# Mutating a minibinder against a bacterial MOSC domain-containing protein

The target was a bacterial MOSC domain-containing protein, or possibly one domain of it, and the binder was a 91-residue minibinder. No experimental data stood behind the structures or binding outcomes; all were computed predictions.

Target sequence: MADLYLYPVEAGGRTGPVRLGWGCPCTKDRSVDEGWDGYPLLERAMMPGERRRLGFVFLCREEAAQALGATDRFYLWEGRWIGEAAVVR

Starting design: SLREELIKALEELLEKYGKFISKEAKESIKELIEALKKGGINKEVMDIVKETGELIRKYLFNNPIKDEEEQEFIDDIYTIFFYIIMGYLNQ

Co-folded model of the target and the binder:
């Protein structure tokens, strides 16, 4: 579970909504050294600027859990920083 | 079936965006299609999805998305992978 925040377009986020099945690389800090493909479990489209508490599914689940589970938040990257997620215990 | 829909979606992805896909990623996607045809959504398919995902992720770490067409490609391939992942997990 994580509190996902998609940055608004004026902060560099996406210009349009993300849809069901959307995912992107997730990183444990604001660097692009290493990342894990993550998928927020959306029930409806999500607009830039929105915040939602939702689950994530990761392509490499065990590796992502070790890397991202040790931090309070992780970051979403699509060629630029488009959002962040605060890990909820 | 989900398997047949995934194969069709991947074939359409290659045709629509093939000129934008690196040779390495294109070959990995072709391998994915063949694995889906042979055995369905199994561990071999998941290993190829991880390999292909790594190629695309490395590209994204080094390159901003240039235009709307490239964004559509990225959105489409990630979405196809999502449904493969969910198909694998729900078996």

The binder engaged the target through helices 3 and 4. On helix 3, Val49 and Lys50 rested against target Leu59, Arg57 formed a salt bridge with target Asp37, and Leu60 and Phe61 met target Pro25 and Trp77. Ile65, in the connecting loop, touched target Glu78. On helix 4, Asp75 paired with target Arg14, Thr79 hydrogen-bonded to the backbone of target Gly21, and Tyr78, Phe82 and Ile85 gathered around target Tyr39.

Each mutant was built on and compared with the parent sequence, meaning the best design so far. Residues belong to the binder unless marked as the target's.

## 1. Arg57Ile/Ile74Val/Thr79Glu/Phe82Tyr

For Arg57Ile/Ile74Val/Thr79Glu/Phe82Tyr, predicted affinity was sharply down. Ile57 still touched target Asp37 but could supply neither the salt bridge nor the hydrogen bond to target Gly35. Glu79 lost the bond to target Gly21, Tyr82 lost contact with target Leu41, and position 74 stayed peripheral. No single mutation could be blamed.

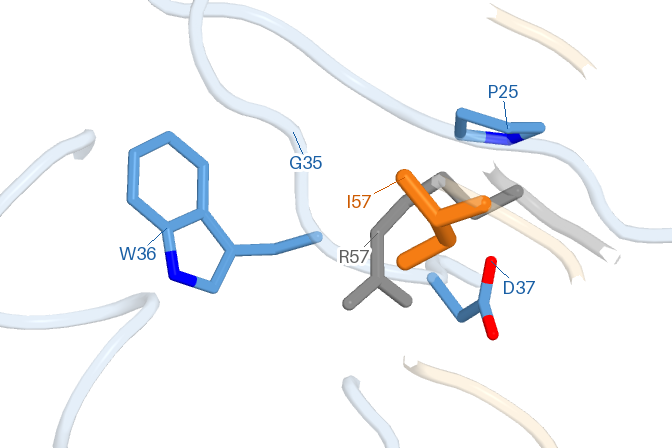
Arg57Ile near target Pro25, Gly35, Trp36 and Asp37, with the old side chain gray, the new one orange and target residues blue. In every panel, a dashed line is a polar contact in that particular model; a bond that most other predictions lack is treated as absent in the text.

## 2. Thr79Asp

The predicted outcome of Thr79Asp for target engagement was a loss. Threonine had nestled against target Gly21 and bonded to its backbone, whereas aspartate only grazed target Leu20 and Gly21. Glutamate had behaved similarly, suggesting that this stretch of backbone suited a small hydroxyl side chain better than a carboxylate.

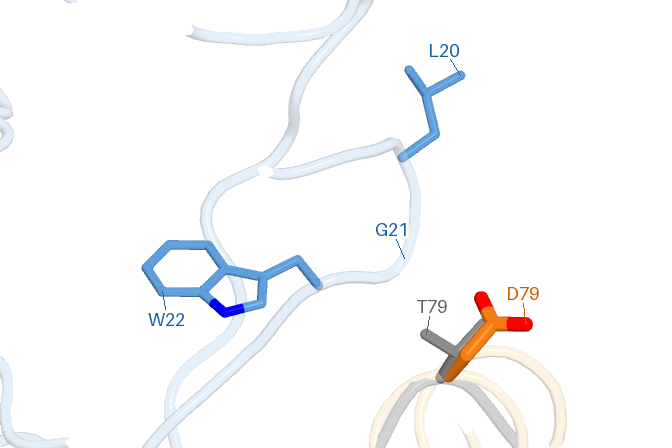
Thr79Asp beside target Leu20, Gly21 and Trp22.

## 3. Lys50Leu

With Lys50Leu, the binder was predicted to bind less tightly. Leucine touched target Leu59 and Cys60 just as lysine had, although Arg57 lost its packing against target Asp37. The local contacts did not explain the decline.

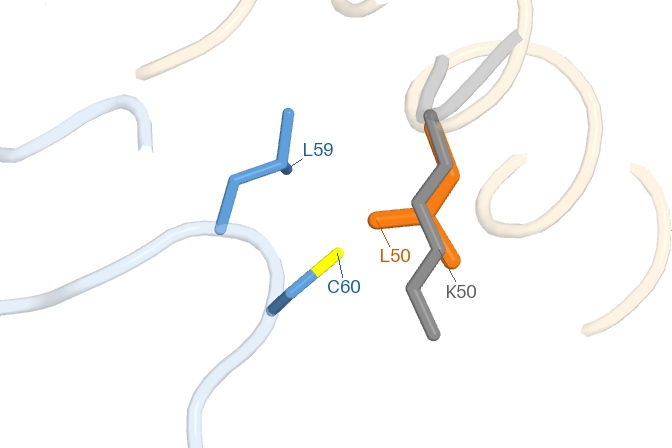
Lys50Leu beside target Leu59 and Cys60.

## 4. Met46Phe/Phe61Met/Tyr78Asn/Phe82Lys

After Met46Phe/Phe61Met/Tyr78Asn/Phe82Lys, the binder showed a large loss in computed affinity. It could not be placed reliably on the target, so its new contacts were unknown. Three interface rings disappeared together, and one that had lain against target Tyr39 and Leu41 gave way to a charge, plausibly costing too much hydrophobic packing.

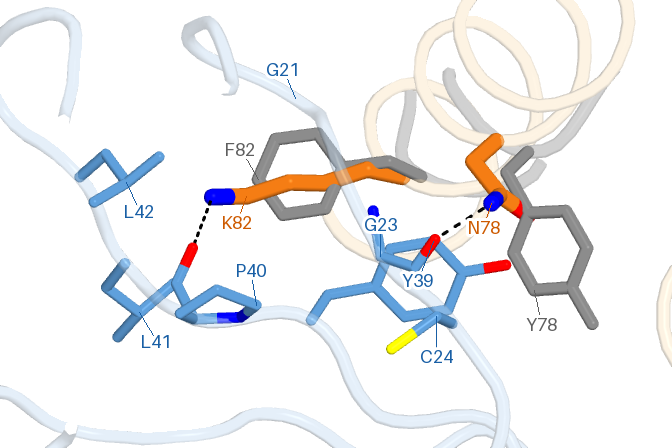
Tyr78Asn and Phe82Lys with target Gly21, Gly23, Cys24, Tyr39 and Leu41.

## 5. Phe61Tyr

Phe61Tyr sent predicted affinity far down. Phenylalanine had fitted among target Pro25, Thr27, Val32, Glu34, Gly35 and Trp77. Tyrosine gained a hydrogen bond to the backbone of target Gly35 but stopped packing against it, and lost target Pro25 and Thr27. The added hydroxyl probably displaced the ring from a snug pocket.

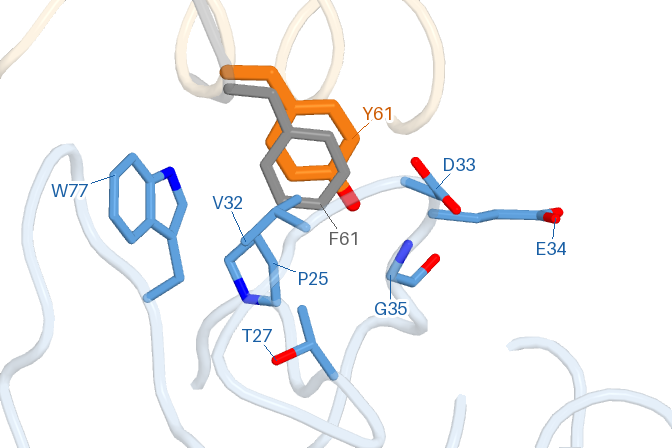
Phe61Tyr among target Pro25, Thr27, Val32, Glu34, Gly35 and Trp77.

## 6. Asn63Asp/Gln71Met/Asp75Phe/Leu89Ile

The modelled outcome of Asn63Asp/Gln71Met/Asp75Phe/Leu89Ile was essentially no change in binding, and the parent sequence was retained. The salt bridge to target Arg14 vanished, while Met71 and Phe75 replaced Ile65 against target Glu78. Positions 63 and 89 made little or no contact. New packing and relief of the repulsion between Asp75 and target Glu78 may have offset the losses.

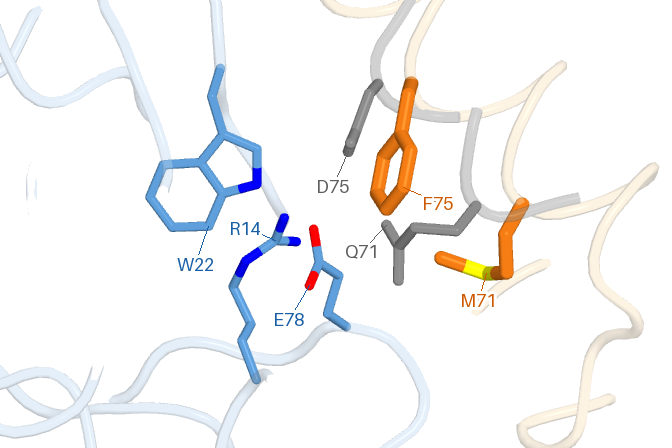
Asp75Phe and Gln71Met with target Arg14, Trp22 and Glu78.

## 7. Pro64Ala

With Pro64Ala, the binder was predicted to bind more tightly, and this mutant became the parent sequence. Both residues merely brushed target Gly79, so direct contact did not account for the gain. Removing proline's backbone constraint may have let the loop settle more favorably.

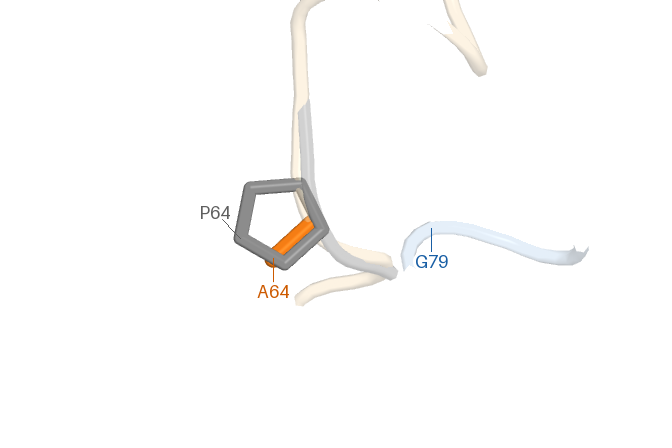
Pro64Ala near target Gly79.

## 8. Ile65Lys

After Ile65Lys, computed affinity fell far below that of the parent sequence. Isoleucine had leaned on target Glu78, but lysine found no lasting contact despite its complementary charge. Asp75 also lost a backbone hydrogen bond that it made to target Arg19 in the parent sequence. The loop seemed to need nonpolar packing here.

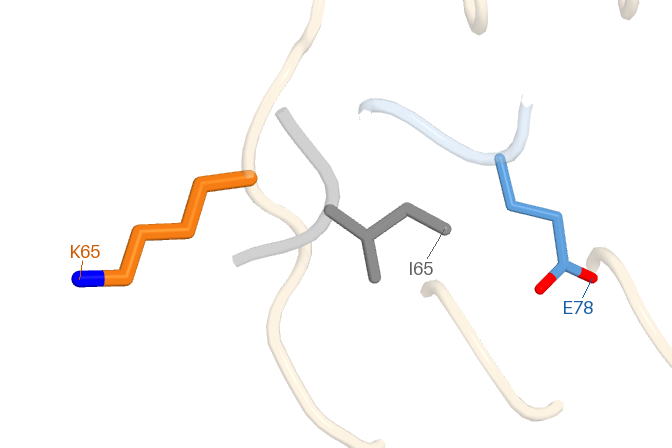
Ile65Lys near target Glu78.

## 9. Leu89Arg

For Leu89Arg, predicted affinity was up, and the mutation was carried forward. Leucine, near the end of helix 4, had made no stable contact. Arginine hydrogen-bonded to the backbone of target Phe58 and Leu59 and lay against target Arg61, while Met86 gained contact with target Val57. Its long reach and hydrogen-bond donors apparently outweighed the neighboring positive charge.

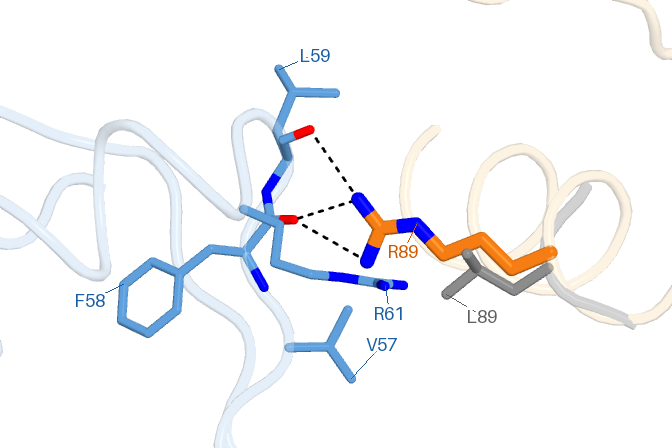
Leu89Arg with target Val57, Phe58, Leu59 and Arg61.

## 10. Ile21Met/Gly53Ser/Phe81Leu/Ile84Thr

The predicted outcome of Ile21Met/Gly53Ser/Phe81Leu/Ile84Thr was improved binding, and all four entered the parent sequence. On helix 3, Ser53 hydrogen-bonded to target Asp37, which glycine had scarcely reached. Position 81 still only skimmed target Tyr39, and positions 21 and 84 stayed off the interface. The new bond was a plausible contributor, but it was never tested alone.

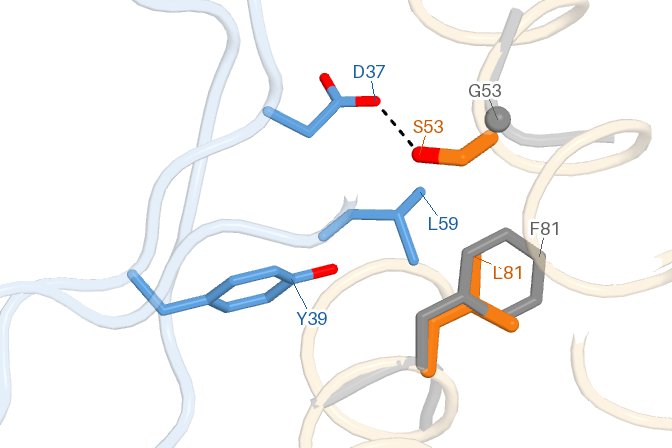
Gly53Ser and Phe81Leu with target Asp37, Tyr39 and Leu59.

## 11. Tyr78Phe

With Tyr78Phe, the binder was predicted to bind about as tightly, and the parent sequence stood. The ring kept its contacts with target Gly23, Cys24, Pro25, Asp37 and Tyr39, losing only the hydrogen bond to target Asp37. The hydroxyl looked dispensable, perhaps because Ser53 and Arg57 already engaged that carboxylate.

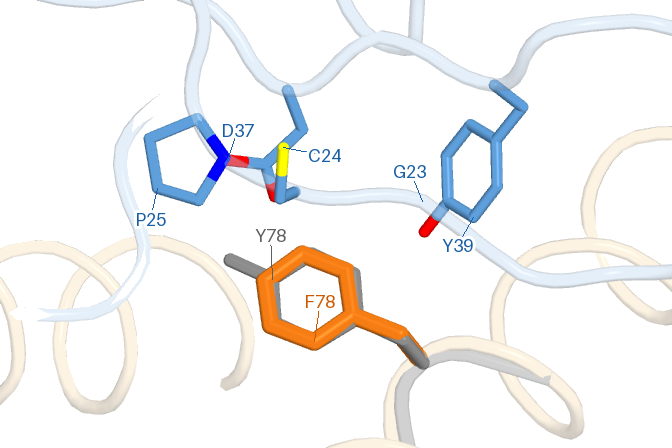
Tyr78Phe among target Gly23, Cys24, Pro25, Asp37 and Tyr39.

## 12. Leu60Tyr

After Leu60Tyr, the binder showed a steep drop in modelled affinity. Leucine had covered target Pro25 and made a backbone hydrogen bond to target Trp77; tyrosine kept neither interaction. Val49 also parted from target Leu59, and Phe61 from target Thr27, suggesting that the larger ring unseated helix 3.

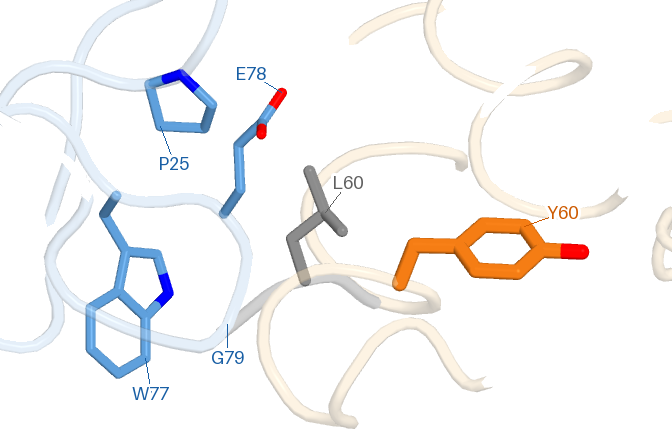
Leu60Tyr near target Pro25, Trp77, Glu78 and Gly79.

## 13. Asp75Ile

Asp75Ile brought predicted affinity down by a wide margin. The salt bridge to target Arg14 and the backbone hydrogen bond to target Arg19 were lost, as was packing by Ile65 and Gln71. Phenylalanine had been tolerated here in mutant 6, alongside other mutations, but it had packed against target Glu78. Isoleucine hardly reached that residue and seemingly offered no such compensation.

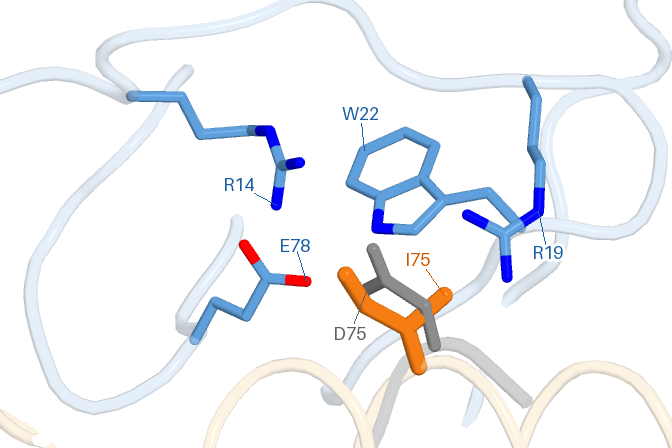
Asp75Ile with target Arg14, Arg19, Trp22 and Glu78.

## 14. Tyr78Val

The computed outcome of Tyr78Val was no appreciable change in binding, and it was not kept. Valine traded the ring's broad contacts for one with target Trp22, and Leu60 gained contact with target Glu78. Arg57 and Thr79 lost their hydrogen bonds to the target backbone. The contacts did not readily explain why so much change was tolerated.

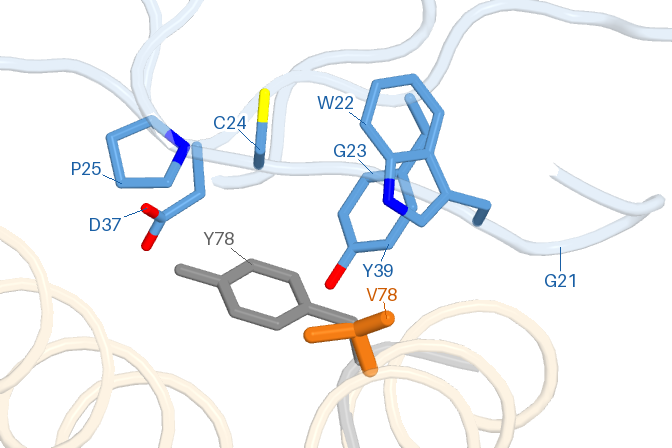
Tyr78Val with target Trp22, Gly23, Cys24, Pro25, Asp37 and Tyr39.

## 15. Met46Glu/Lys50Pro/Phe61Ile/Arg89Phe

With Met46Glu/Lys50Pro/Phe61Ile/Arg89Phe, the binder was predicted to bind far less tightly. Ile61 reached only target Val32 in its pocket, Phe89 lost arginine's hydrogen bonds, and neither Glu46 nor Pro50 held contact with target Leu59. Proline may also have distorted helix 3. These effects could not be separated.

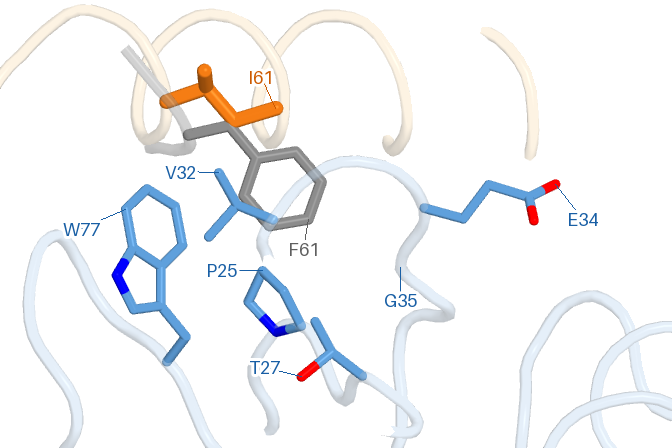
Phe61Ile among target Pro25, Thr27, Val32, Glu34, Gly35 and Trp77.

## 16. Leu60Ile/Asp75His/Ile85Trp/Arg89Tyr

After Leu60Ile/Asp75His/Ile85Trp/Arg89Tyr, the binder showed a large loss in predicted affinity, and no dependable bound arrangement emerged. The mutations removed the acid facing target Arg14 and the arginine that bonded to target Phe58 and Leu59. They also changed the branching beside target Pro25 and added bulk beside target Tyr39. Any of these could have contributed.

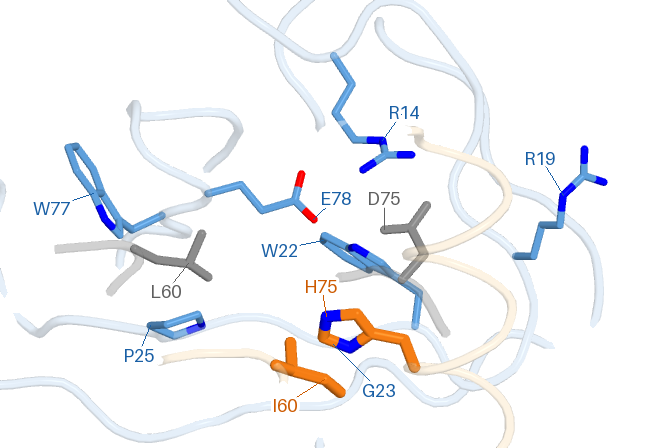
Asp75His and Leu60Ile with target Arg14, Arg19, Pro25, Trp77 and Glu78.

## Final design

The best design was mutant 10, which carried Ile21Met/Gly53Ser/Pro64Ala/Phe81Leu/Ile84Thr/Leu89Arg relative to the start. Its predicted binding was far better than the starting design's, and its interface was modelled with confidence. In that model, Asp76 and Thr79 also engaged target Arg19, and Gln71 hydrogen-bonded to target Glu78.

Final sequence: SLREELIKALEELLEKYGKFMSKEAKESIKELIEALKKGGINKEVMDIVKETSELIRKYLFNNAIKDEEEQEFIDDIYTILFYTIMGYRNQ

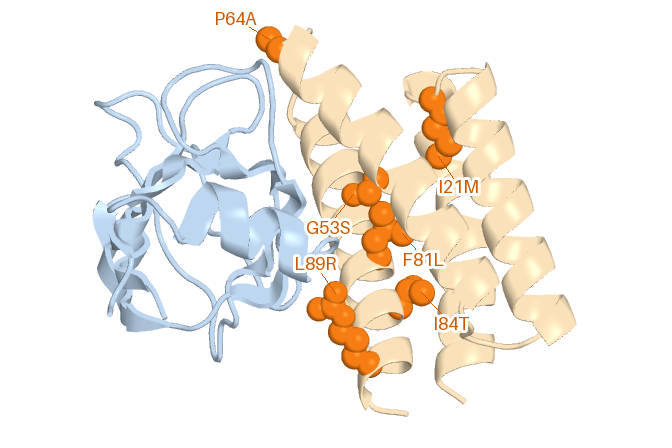
The final complex, with the target pale blue, the binder pale orange and side chains that differ from the start as orange spheres.

## What the predictions favored

The predictions favored closely fitting nonpolar side chains: Phe61 in the pocket by target Pro25 and Trp77, Leu60 beside it, and Ile65 against target Glu78. Phe82 and Ile85 covered target Tyr39, though neither was mutated alone. Position 78 was more forgiving, accepting tyrosine, phenylalanine or valine.

Among polar residues, they favored threonine at 79 and arginine at 89 for bonding to the target backbone, and aspartate at 75 opposite target Arg14. Ser53 and Arg57 supplied donors to target Asp37, with support only from combined mutants. Alanine was preferred to proline at 64, and lysine to leucine at 50.

The changes to avoid, on these predictions, were tyrosine at 60 or 61, lysine at 65, isoleucine at 75, an acid at 79, and replacing several interface anchors at once.